Substitutions in a minibinder directed at ribosomal protein uL23

A phenylalanine stands out from a helix of the target, with a tyrosine one turn along and charged side chains nearby. This site belongs to the large ribosomal subunit protein uL23 of Endomicrobium trichonymphae, and the starting design is an 86-residue minibinder. All structures and outcomes described here are predicted by a model, and none has been measured.

Target sequence: MDIRNIIKRPIVTEKAVLMKEKSNKYTFVVDKSANKFQIKYAVETLFNVKVKSVHTSNCVGKSLKVGRYAAGYRSDWKKAIVKLGKGQEIQLADKV

Starting design: SPPPSPAALRRMRRVLRAMGEDMRSMRASMREVMGPGAGPEDVPDDANPADKNLSEDQMIDLLKEIGRDNPDLVNAFFAWYQRKYG

The predicted pose of the binder on its target:
């Protein structure tokens, strides 16, 4: 697996923003097969930062139901909460 | 792709030794990712006895150094890692 495909996208919920501000932690959607060691390497390489710790969680996809029929199902996914070293940050905003 | 440099192979050997492994552990993944003939033959062993005490951060730093010029060697490492621990 190419290391550029391990980190899929940032999570920017209110909780994630708060963790960034309070604890210098960033939350990403990551490849389901990625382990903490791969994620640490990928974040450090992609963003040129030092990572202090990584925590992962497997998140259950939601099912949607309309009456007795399933209307859709979102796949399970993995997130990583990545704490950066002191004085390190990642710029997540686009130009807009 | 070009074969990895002796320096890259020495750095990778240090990472593997910290994990209790040898370059021969990666032989199959190196052939798979980098092609036949890729291997850790005849590279001088300059490992420091303290290599078995490398921290995770030090191992990541070595992998980053390797990956600047030898990304396929790093890809081979993670292919082996996934096979062994995945």
């Amino acid at each position: 697996m190419d290391i550029r495909n391990i980190i899929k996208r940032p999570i920017v919920t209110e909780k994630a923003v708060l963790m960034k501000e309070k604890s210098n932690k960033y939350t990403f959607v990551v490849d389901k097969s990625a382990n903490k060691f791969q994620i640490k390497y990928a974040v450090e390489t992609l963003f040129n930062v030092k990572v202090k710790s990584v925590h992962t969680s497997n998140c259950v996809g939601k099912s949607l139901k309309v009456g007795r029929y399933a209307a859709g199902y979102r796949s399970d996914w993995k997130k990583a909460i990545v704490k950066l070293g002191k004085g390190q940050e990642i710029q997540l905003a686009d130009k807009v | 792709s070009p074969p990895p440099s002796p320096a890259a192979l020495r750095r990778m050997r240090r990472v593997l030794r910290a994990m209790g492994e040898d370059m021969r552990s990666m032989r199959a993944s190196m052939r798979e990712v980098m092609g036949p003939g890729a291997g850790p033959e005849d590279v001088p062993d300059d490992a420091n006895p303290a290599d078995k005490n490398l921290s995770e951060d030090q191992m990541i730093d070595l992998l980053k150094e390797i990956g600047r010029d030898n990304p396929d060697l790093v890809n081979a490492f993670f292919a082996w890692y996934q096979r062994k621990y995945g």

The two aromatic residues are target F37 and Y41, and the binder meets them with its fourth and fifth helices. From helix 4, I60 and L63 touch both rings, while E56 and D57 form salt bridges with target K40, D61 with target K50, and K64 with target E44. Helix 5 contributes V74, F77, F78 and Y81. Each trial makes a substitution in the template, meaning the best design so far, and is compared with it.

In trial 1, V74L lowers predicted affinity. Valine at this position of helix 5 rests against target Y41, and leucine does the same without reaching a new partner. The contacts do not explain the loss, although the longer side chain may fit the space less comfortably. The starting design remains the template.

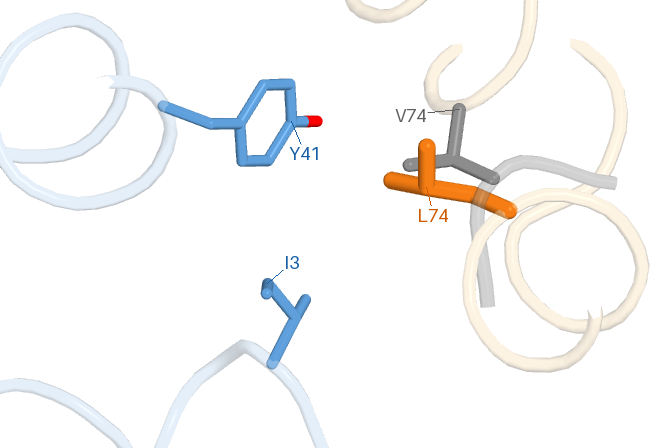
V74L beside target I3 and Y41, with the old side chain in gray, the new one in orange and target residues in blue. Only one of the repeated predictions is pictured each time, with dashes for its possible hydrogen bonds; only those that persist from model to model count as bonds in the text.

In trial 2, F78W gives a better predicted binder. The phenylalanine, one turn further along helix 5, lies against target F37, Q38 and Y41. Tryptophan keeps these partners and also reaches target I3. Nearby, binder Y81 gains a hydrogen bond to target N35 and a contact with Q38, and binder Q82 comes to rest on target M1. The larger ring probably covers more nonpolar surface and helps this end of the helix settle against the target. W78 is carried forward.

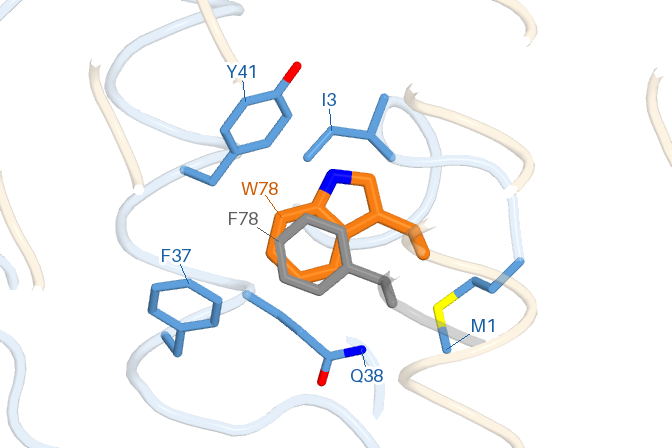
F78W with target M1, I3, F37, Q38 and Y41.

Trial 3 makes L63V, which is expected to reduce affinity. Leucine on helix 4 spans target F37 and Y41, whereas the shorter valine touches only Y41. Binder Q82 also loses its contact with target M1. Valine is still hydrophobic, but it appears too small to fill this part of the interface as well.

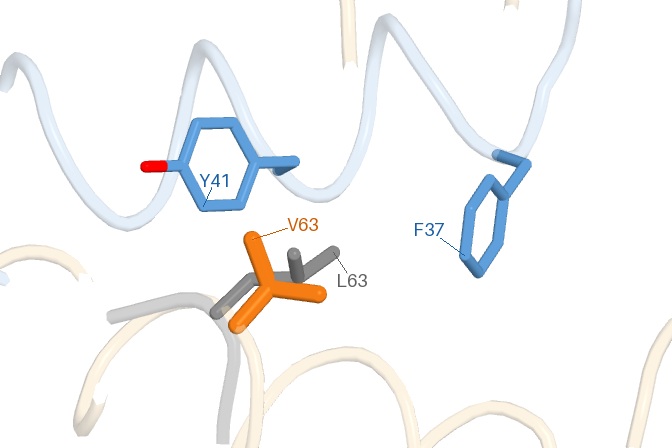
L63V next to target F37 and Y41.

With L63D in trial 4, predicted affinity is far lower. The model can no longer place the binder with confidence, so the contacts of the aspartate are unknown. Leucine offers a nonpolar surface to target F37 and Y41, and a carboxylate in the same place would probably be shielded from water with no positive partner to compensate.

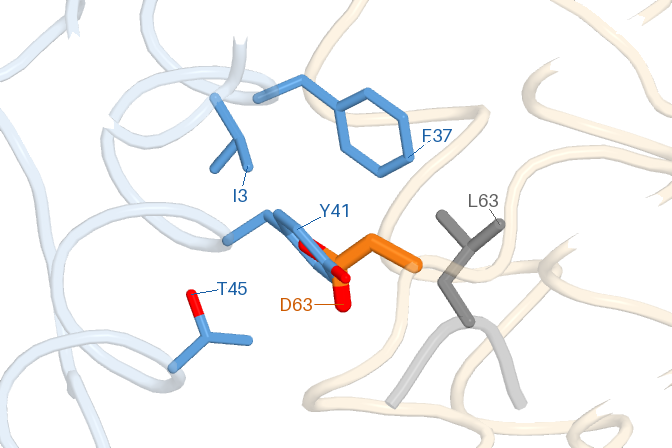
L63D laid onto the earlier design's pose, with target I3, F37, Y41 and T45.

L63I, in trial 5, leaves predicted affinity about the same. Isoleucine touches target F37 and Y41 just as leucine does. Like valine, it branches close to the backbone, but it has the volume of leucine, which suggests that hydrophobic bulk matters more here than the position of the branch. The template keeps L63.

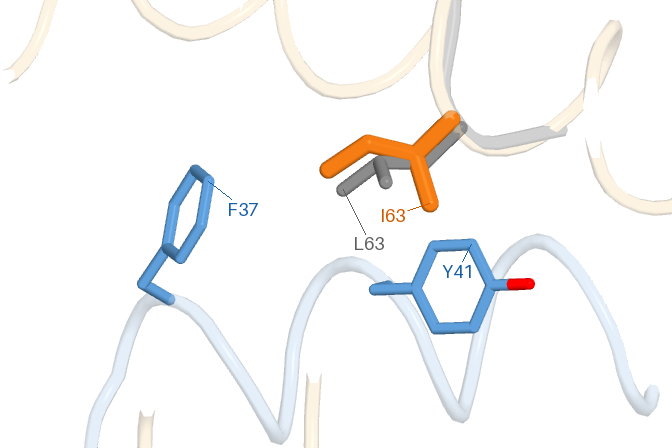
L63I against target F37 and Y41.

In trial 6, the L63S variant is expected to be a much weaker binder. No reliable arrangement of the complex emerges. Serine is small and polar, and would presumably leave a gap where leucine meets target F37 and Y41. Since it is uncharged, charge need not be the whole reason for the aspartate result. The variants at position 63 together point to a need for a nonpolar side chain of about leucine's size.

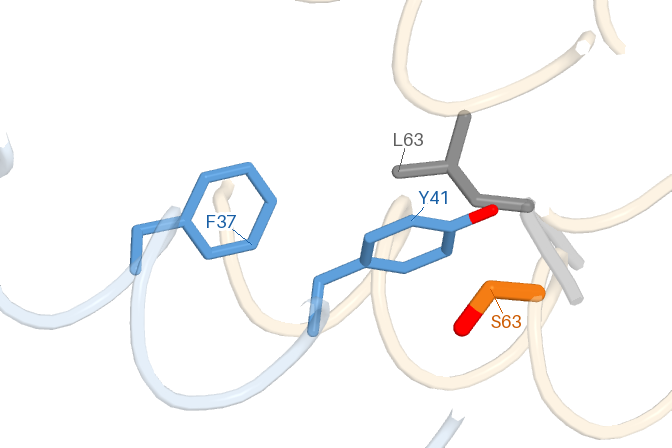
L63S superimposed on the earlier design's pose, beside target F37 and Y41.

Trial 7, F77W, sharply lowers predicted affinity. In the template, this helix 5 phenylalanine lies against target F37, while with tryptophan the binder's position becomes uncertain. One possible explanation is that the space fits a single ring closely and cannot take a fused pair. The substitution that helps at position 78 therefore does not transfer to its neighbor.

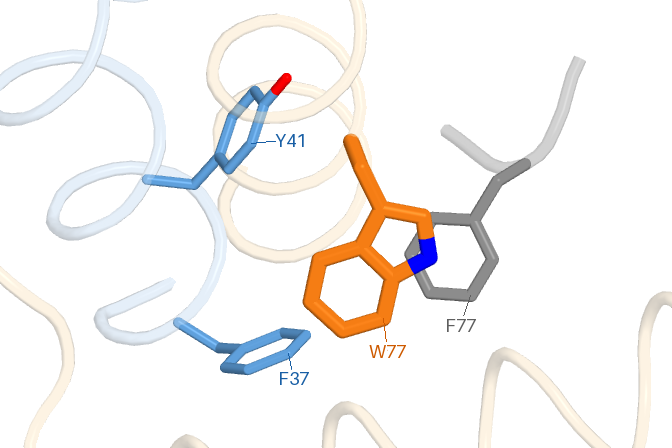
F77W overlaid on the earlier design's pose, with target F37 and Y41.

In trial 8, W78L yields a much poorer predicted binder. Tryptophan reaches target I3, F37, Q38 and Y41, but leucine retains only Y41. The hydrogen bonds from binder Y81 to target N35 and from binder Q82 to target Q38 disappear as well. Hydrophobic character alone seems insufficient here, and a broad ring may be needed both to cover the patch and to hold the neighboring polar groups in place.

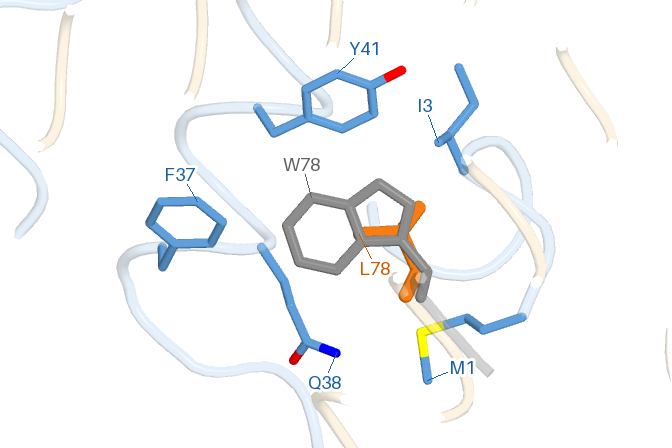
W78L with target M1, I3, F37, Q38 and Y41.

K64E, the substitution in trial 9, is expected to reduce affinity greatly. The lysine on helix 4 runs alongside target Y41, E44 and T45 and forms a salt bridge with E44, although it also sits near the positive target K50. The glutamate variant has no dependable modelled position. Reversing the charge would turn the attraction to E44 into repulsion, in a region where binder D57 and D61 already lie close to that residue. Any benefit from K50 appears too small to offset this.

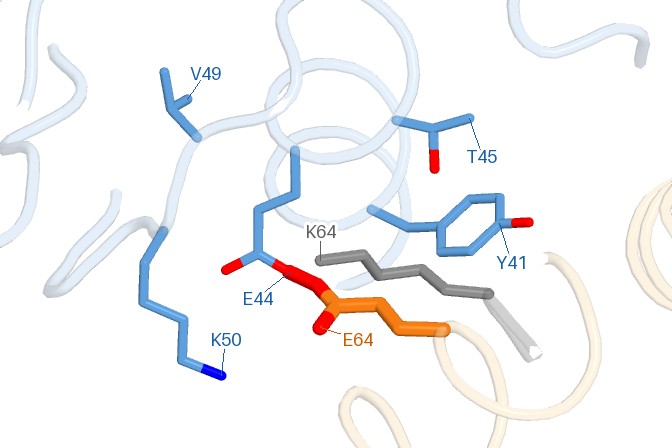
K64E among target Y41, E44, T45, V49 and K50.

Predicted affinity is higher with G67D in trial 10. Glycine at this position of helix 4 makes no lasting contact with the target, while aspartate forms a salt bridge with target R4. Binder K64 loses its contact with target Y41, but the new charge pair seems to outweigh that. Replacing a flexible glycine may also steady the helix. The template now carries both F78W and G67D.

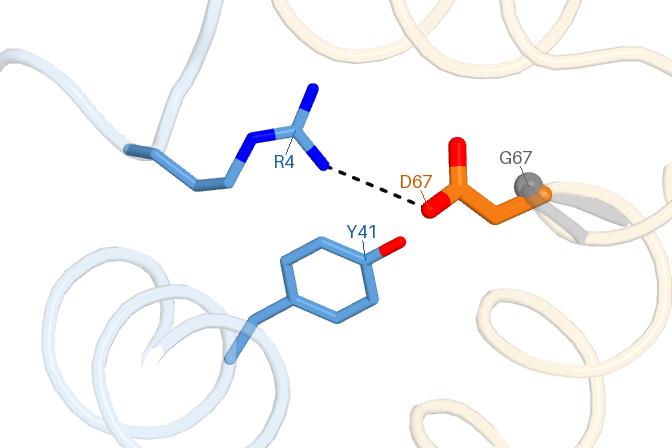
G67D near target R4 and Y41.

In trial 11, Q82L makes a poorer predicted binder. The glutamine on helix 5 rests against target M1 and forms hydrogen bonds with target S33 and Q38. Leucine has only fleeting contact with these residues, and its side chain cannot form hydrogen bonds. This edge of the site appears to suit a polar amide better than added hydrophobicity, and Q82 is retained.

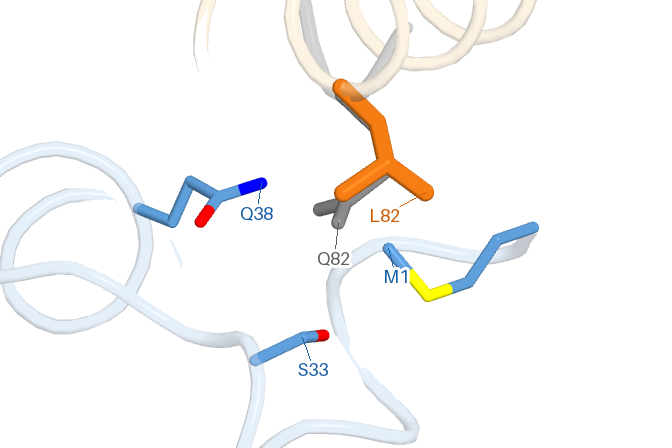
Q82L with target M1, S33 and Q38.

Trial 12 introduces Y81N, and predicted affinity falls steeply. The tyrosine on helix 5 forms a hydrogen bond with target N35 and lays its ring against N35, F37 and Q38. Asparagine still makes a hydrogen bond to N35 but loses the packing, and the binder shifts on the target. Binder D61 is no longer close to the like charge of target E44, yet that relief does not rescue the design. The ring thus seems to provide something that the hydrogen bond alone cannot.

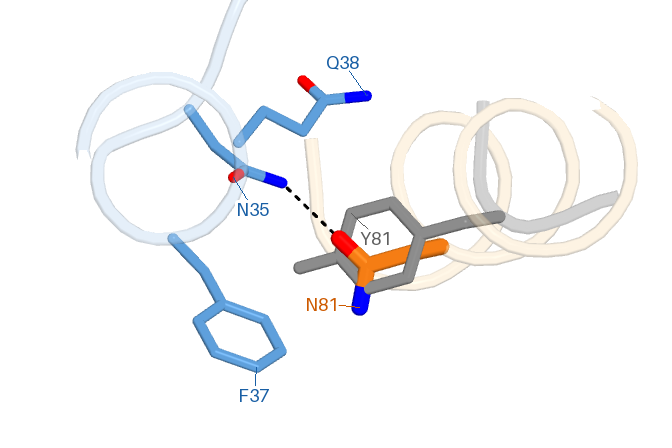
Y81N beside target N35, F37 and Q38.

The D67Q variant of trial 13 is expected to be a weaker binder. Aspartate pairs with target R4, whereas the neutral glutamine gives up that salt bridge and forms a hydrogen bond with target Y41. Glutamine is well suited to helices, so this result suggests that the earlier gain over glycine owes something to the negative charge, beyond any steadying of the backbone. D67 stays in the template.

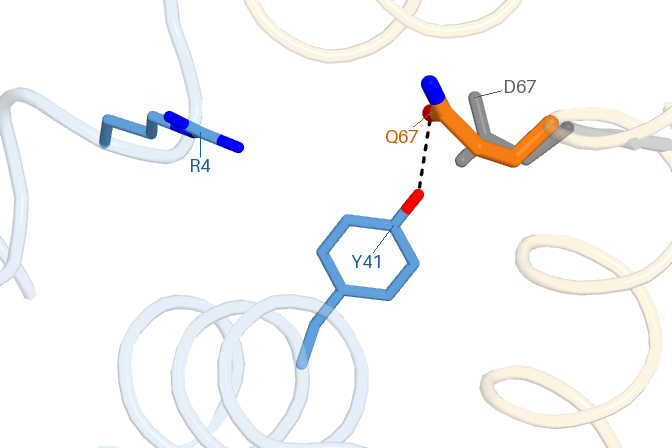
D67Q with target R4 and Y41.

In trial 14, E56W is expected to reduce affinity by a large margin. The glutamate on helix 4 leans against target F37 and forms a salt bridge with target K40. With tryptophan, the model does not settle on a trustworthy complex. An aromatic side chain might seem a natural partner for F37, but it removes the charge that pairs with K40 and may be too bulky for the position.

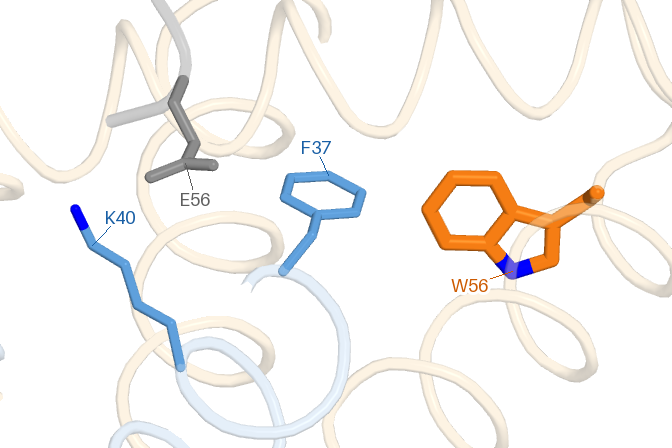
E56W laid onto the earlier design's pose, with target F37 and K40.

Trial 15 makes W78L in the template that now contains D67, and predicted affinity is again far lower. This time the binder cannot be located reliably on the target. The likely cause is, as before, the loss of the ring that spans target I3, F37, Q38 and Y41. The added salt bridge to target R4 does not make up for the substitution.

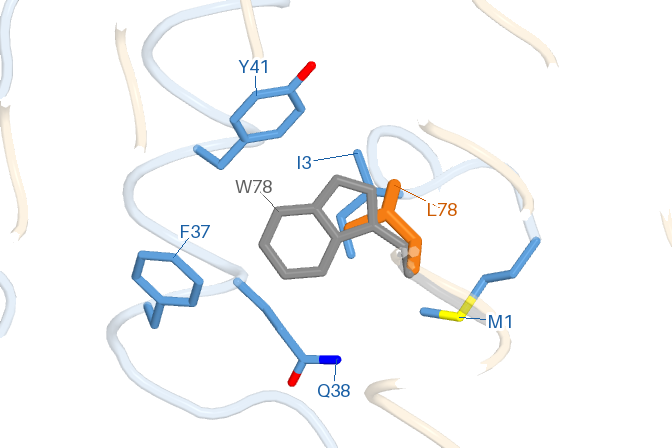
W78L superimposed on the earlier design's pose, with target M1, I3, F37, Q38 and Y41.

W78Y, in trial 16, gives a far poorer predicted binder. Its placement is uncertain, so there are no new contacts to compare with those of tryptophan on target I3, F37, Q38 and Y41. Smaller size is probably not the whole explanation, because the starting design forms an interface with phenylalanine here. The tyrosine hydroxyl may point into a nonpolar or crowded spot. Aromatic residues are not interchangeable at this position.

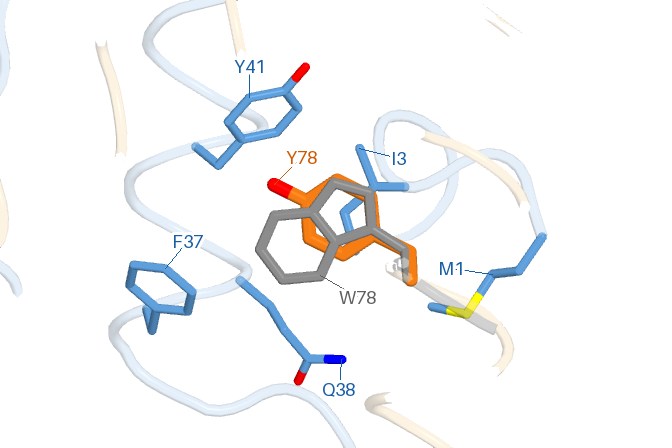
W78Y overlaid on the earlier design's pose, with target M1, I3, F37, Q38 and Y41.

In trial 17, F77Y greatly lowers predicted affinity. Tyrosine adds only a hydroxyl to the ring that meets target F37, yet the modelled complex becomes unreliable. Both tyrosine and tryptophan are larger than phenylalanine and carry a polar group. The two results are consistent with a snug, nonpolar space at position 77, though they do not separate the effect of size from that of polarity.

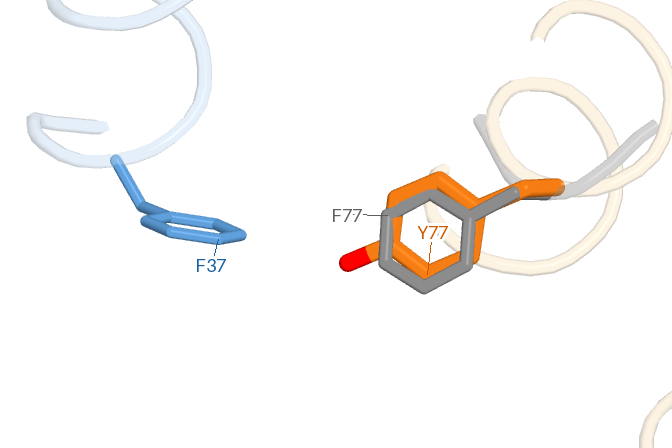
F77Y placed on the earlier design's pose, next to target F37.

With D57A, trial 18 produces what is expected to be a much weaker binder. The aspartate on helix 4 forms a salt bridge with target K40 while lying near the negative target E44. Alanine removes both the attraction and the repulsion and has no persistent contact with the target. The size of the loss suggests that the pairing with K40 is worth considerably more than the nearby like charge costs.

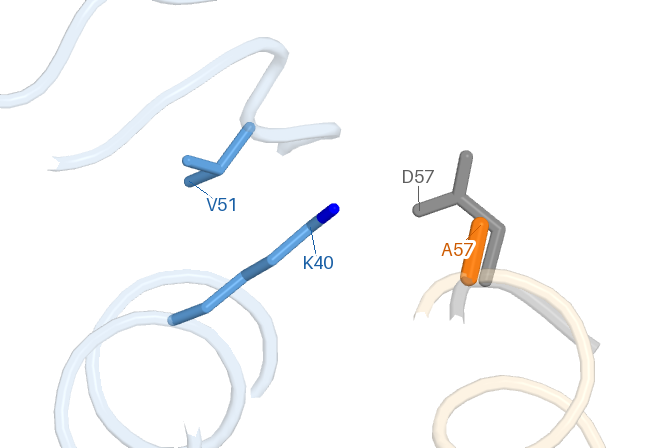
D57A with target K40 and V51.

In trial 19, predicted affinity is lower for E56D. Aspartate keeps the negative charge and the contact with target F37, but the salt bridge to target K40 is lost. Being one methylene group shorter than glutamate, it probably cannot bring its carboxylate close enough. The penalty is milder than with tryptophan, and both variants are consistent with a need for an acidic group that reaches K40. The template keeps E56.

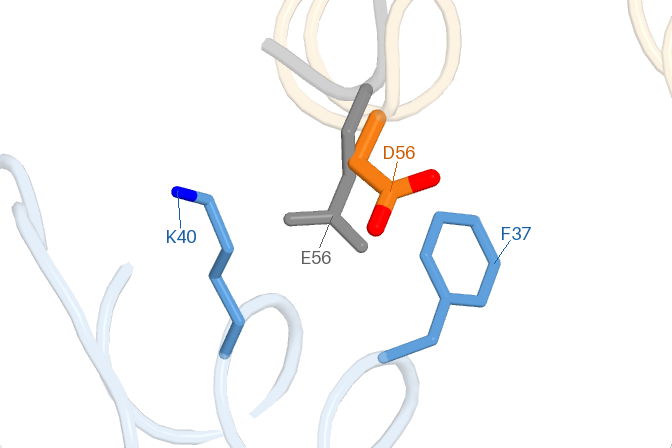
E56D beside target F37 and K40.

The best design overall is G67D+F78W. It is a far better predicted binder than the starting design, and its interface is modelled with confidence.

Final design: SPPPSPAALRRMRRVLRAMGEDMRSMRASMREVMGPGAGPEDVPDDANPADKNLSEDQMIDLLKEIDRDNPDLVNAFWAWYQRKYG

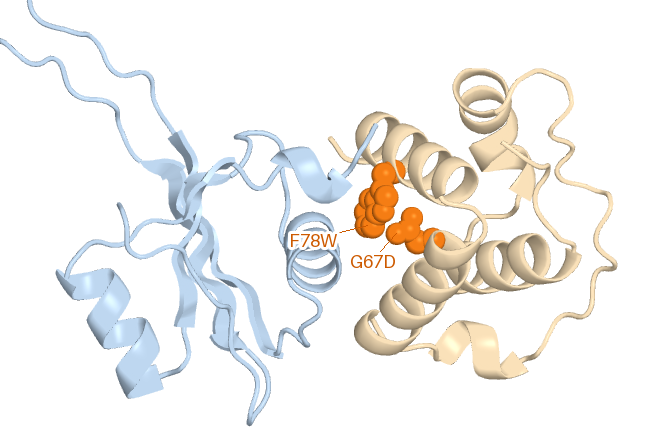
The final complex, with the target in pale blue, the binder in pale orange and the side chains changed by G67D+F78W as orange spheres.

For this target, the predictions favor a closely fitted hydrophobic cover over target F37 and Y41. Binder position 78 does best with tryptophan, which extends that cover to target I3. Position 77 favors phenylalanine, and position 81 favors a tyrosine that combines ring packing with a hydrogen bond to target N35. Position 63 takes leucine or isoleucine, and position 74 prefers valine to leucine. Binder I60 touches both target rings, but its tolerance for substitution is untested.

Around this center, the predictions favor polar side chains matched to their partners in charge and length. These are E56 and D57 for target K40, K64 for target E44, D67 for target R4, and Q82 for target S33 and Q38. Binder D61, also untested, pairs with target K50. The changes to avoid are small or polar residues at 63, tyrosine or tryptophan at 77, leucine or tyrosine at 78, and loss of the ring at 81. At the rim, predicted affinity suffers when the charge at 64 is reversed, the acid at 56 is shortened, or a salt-bridging or hydrogen-bonding side chain gives way to a nonpolar one.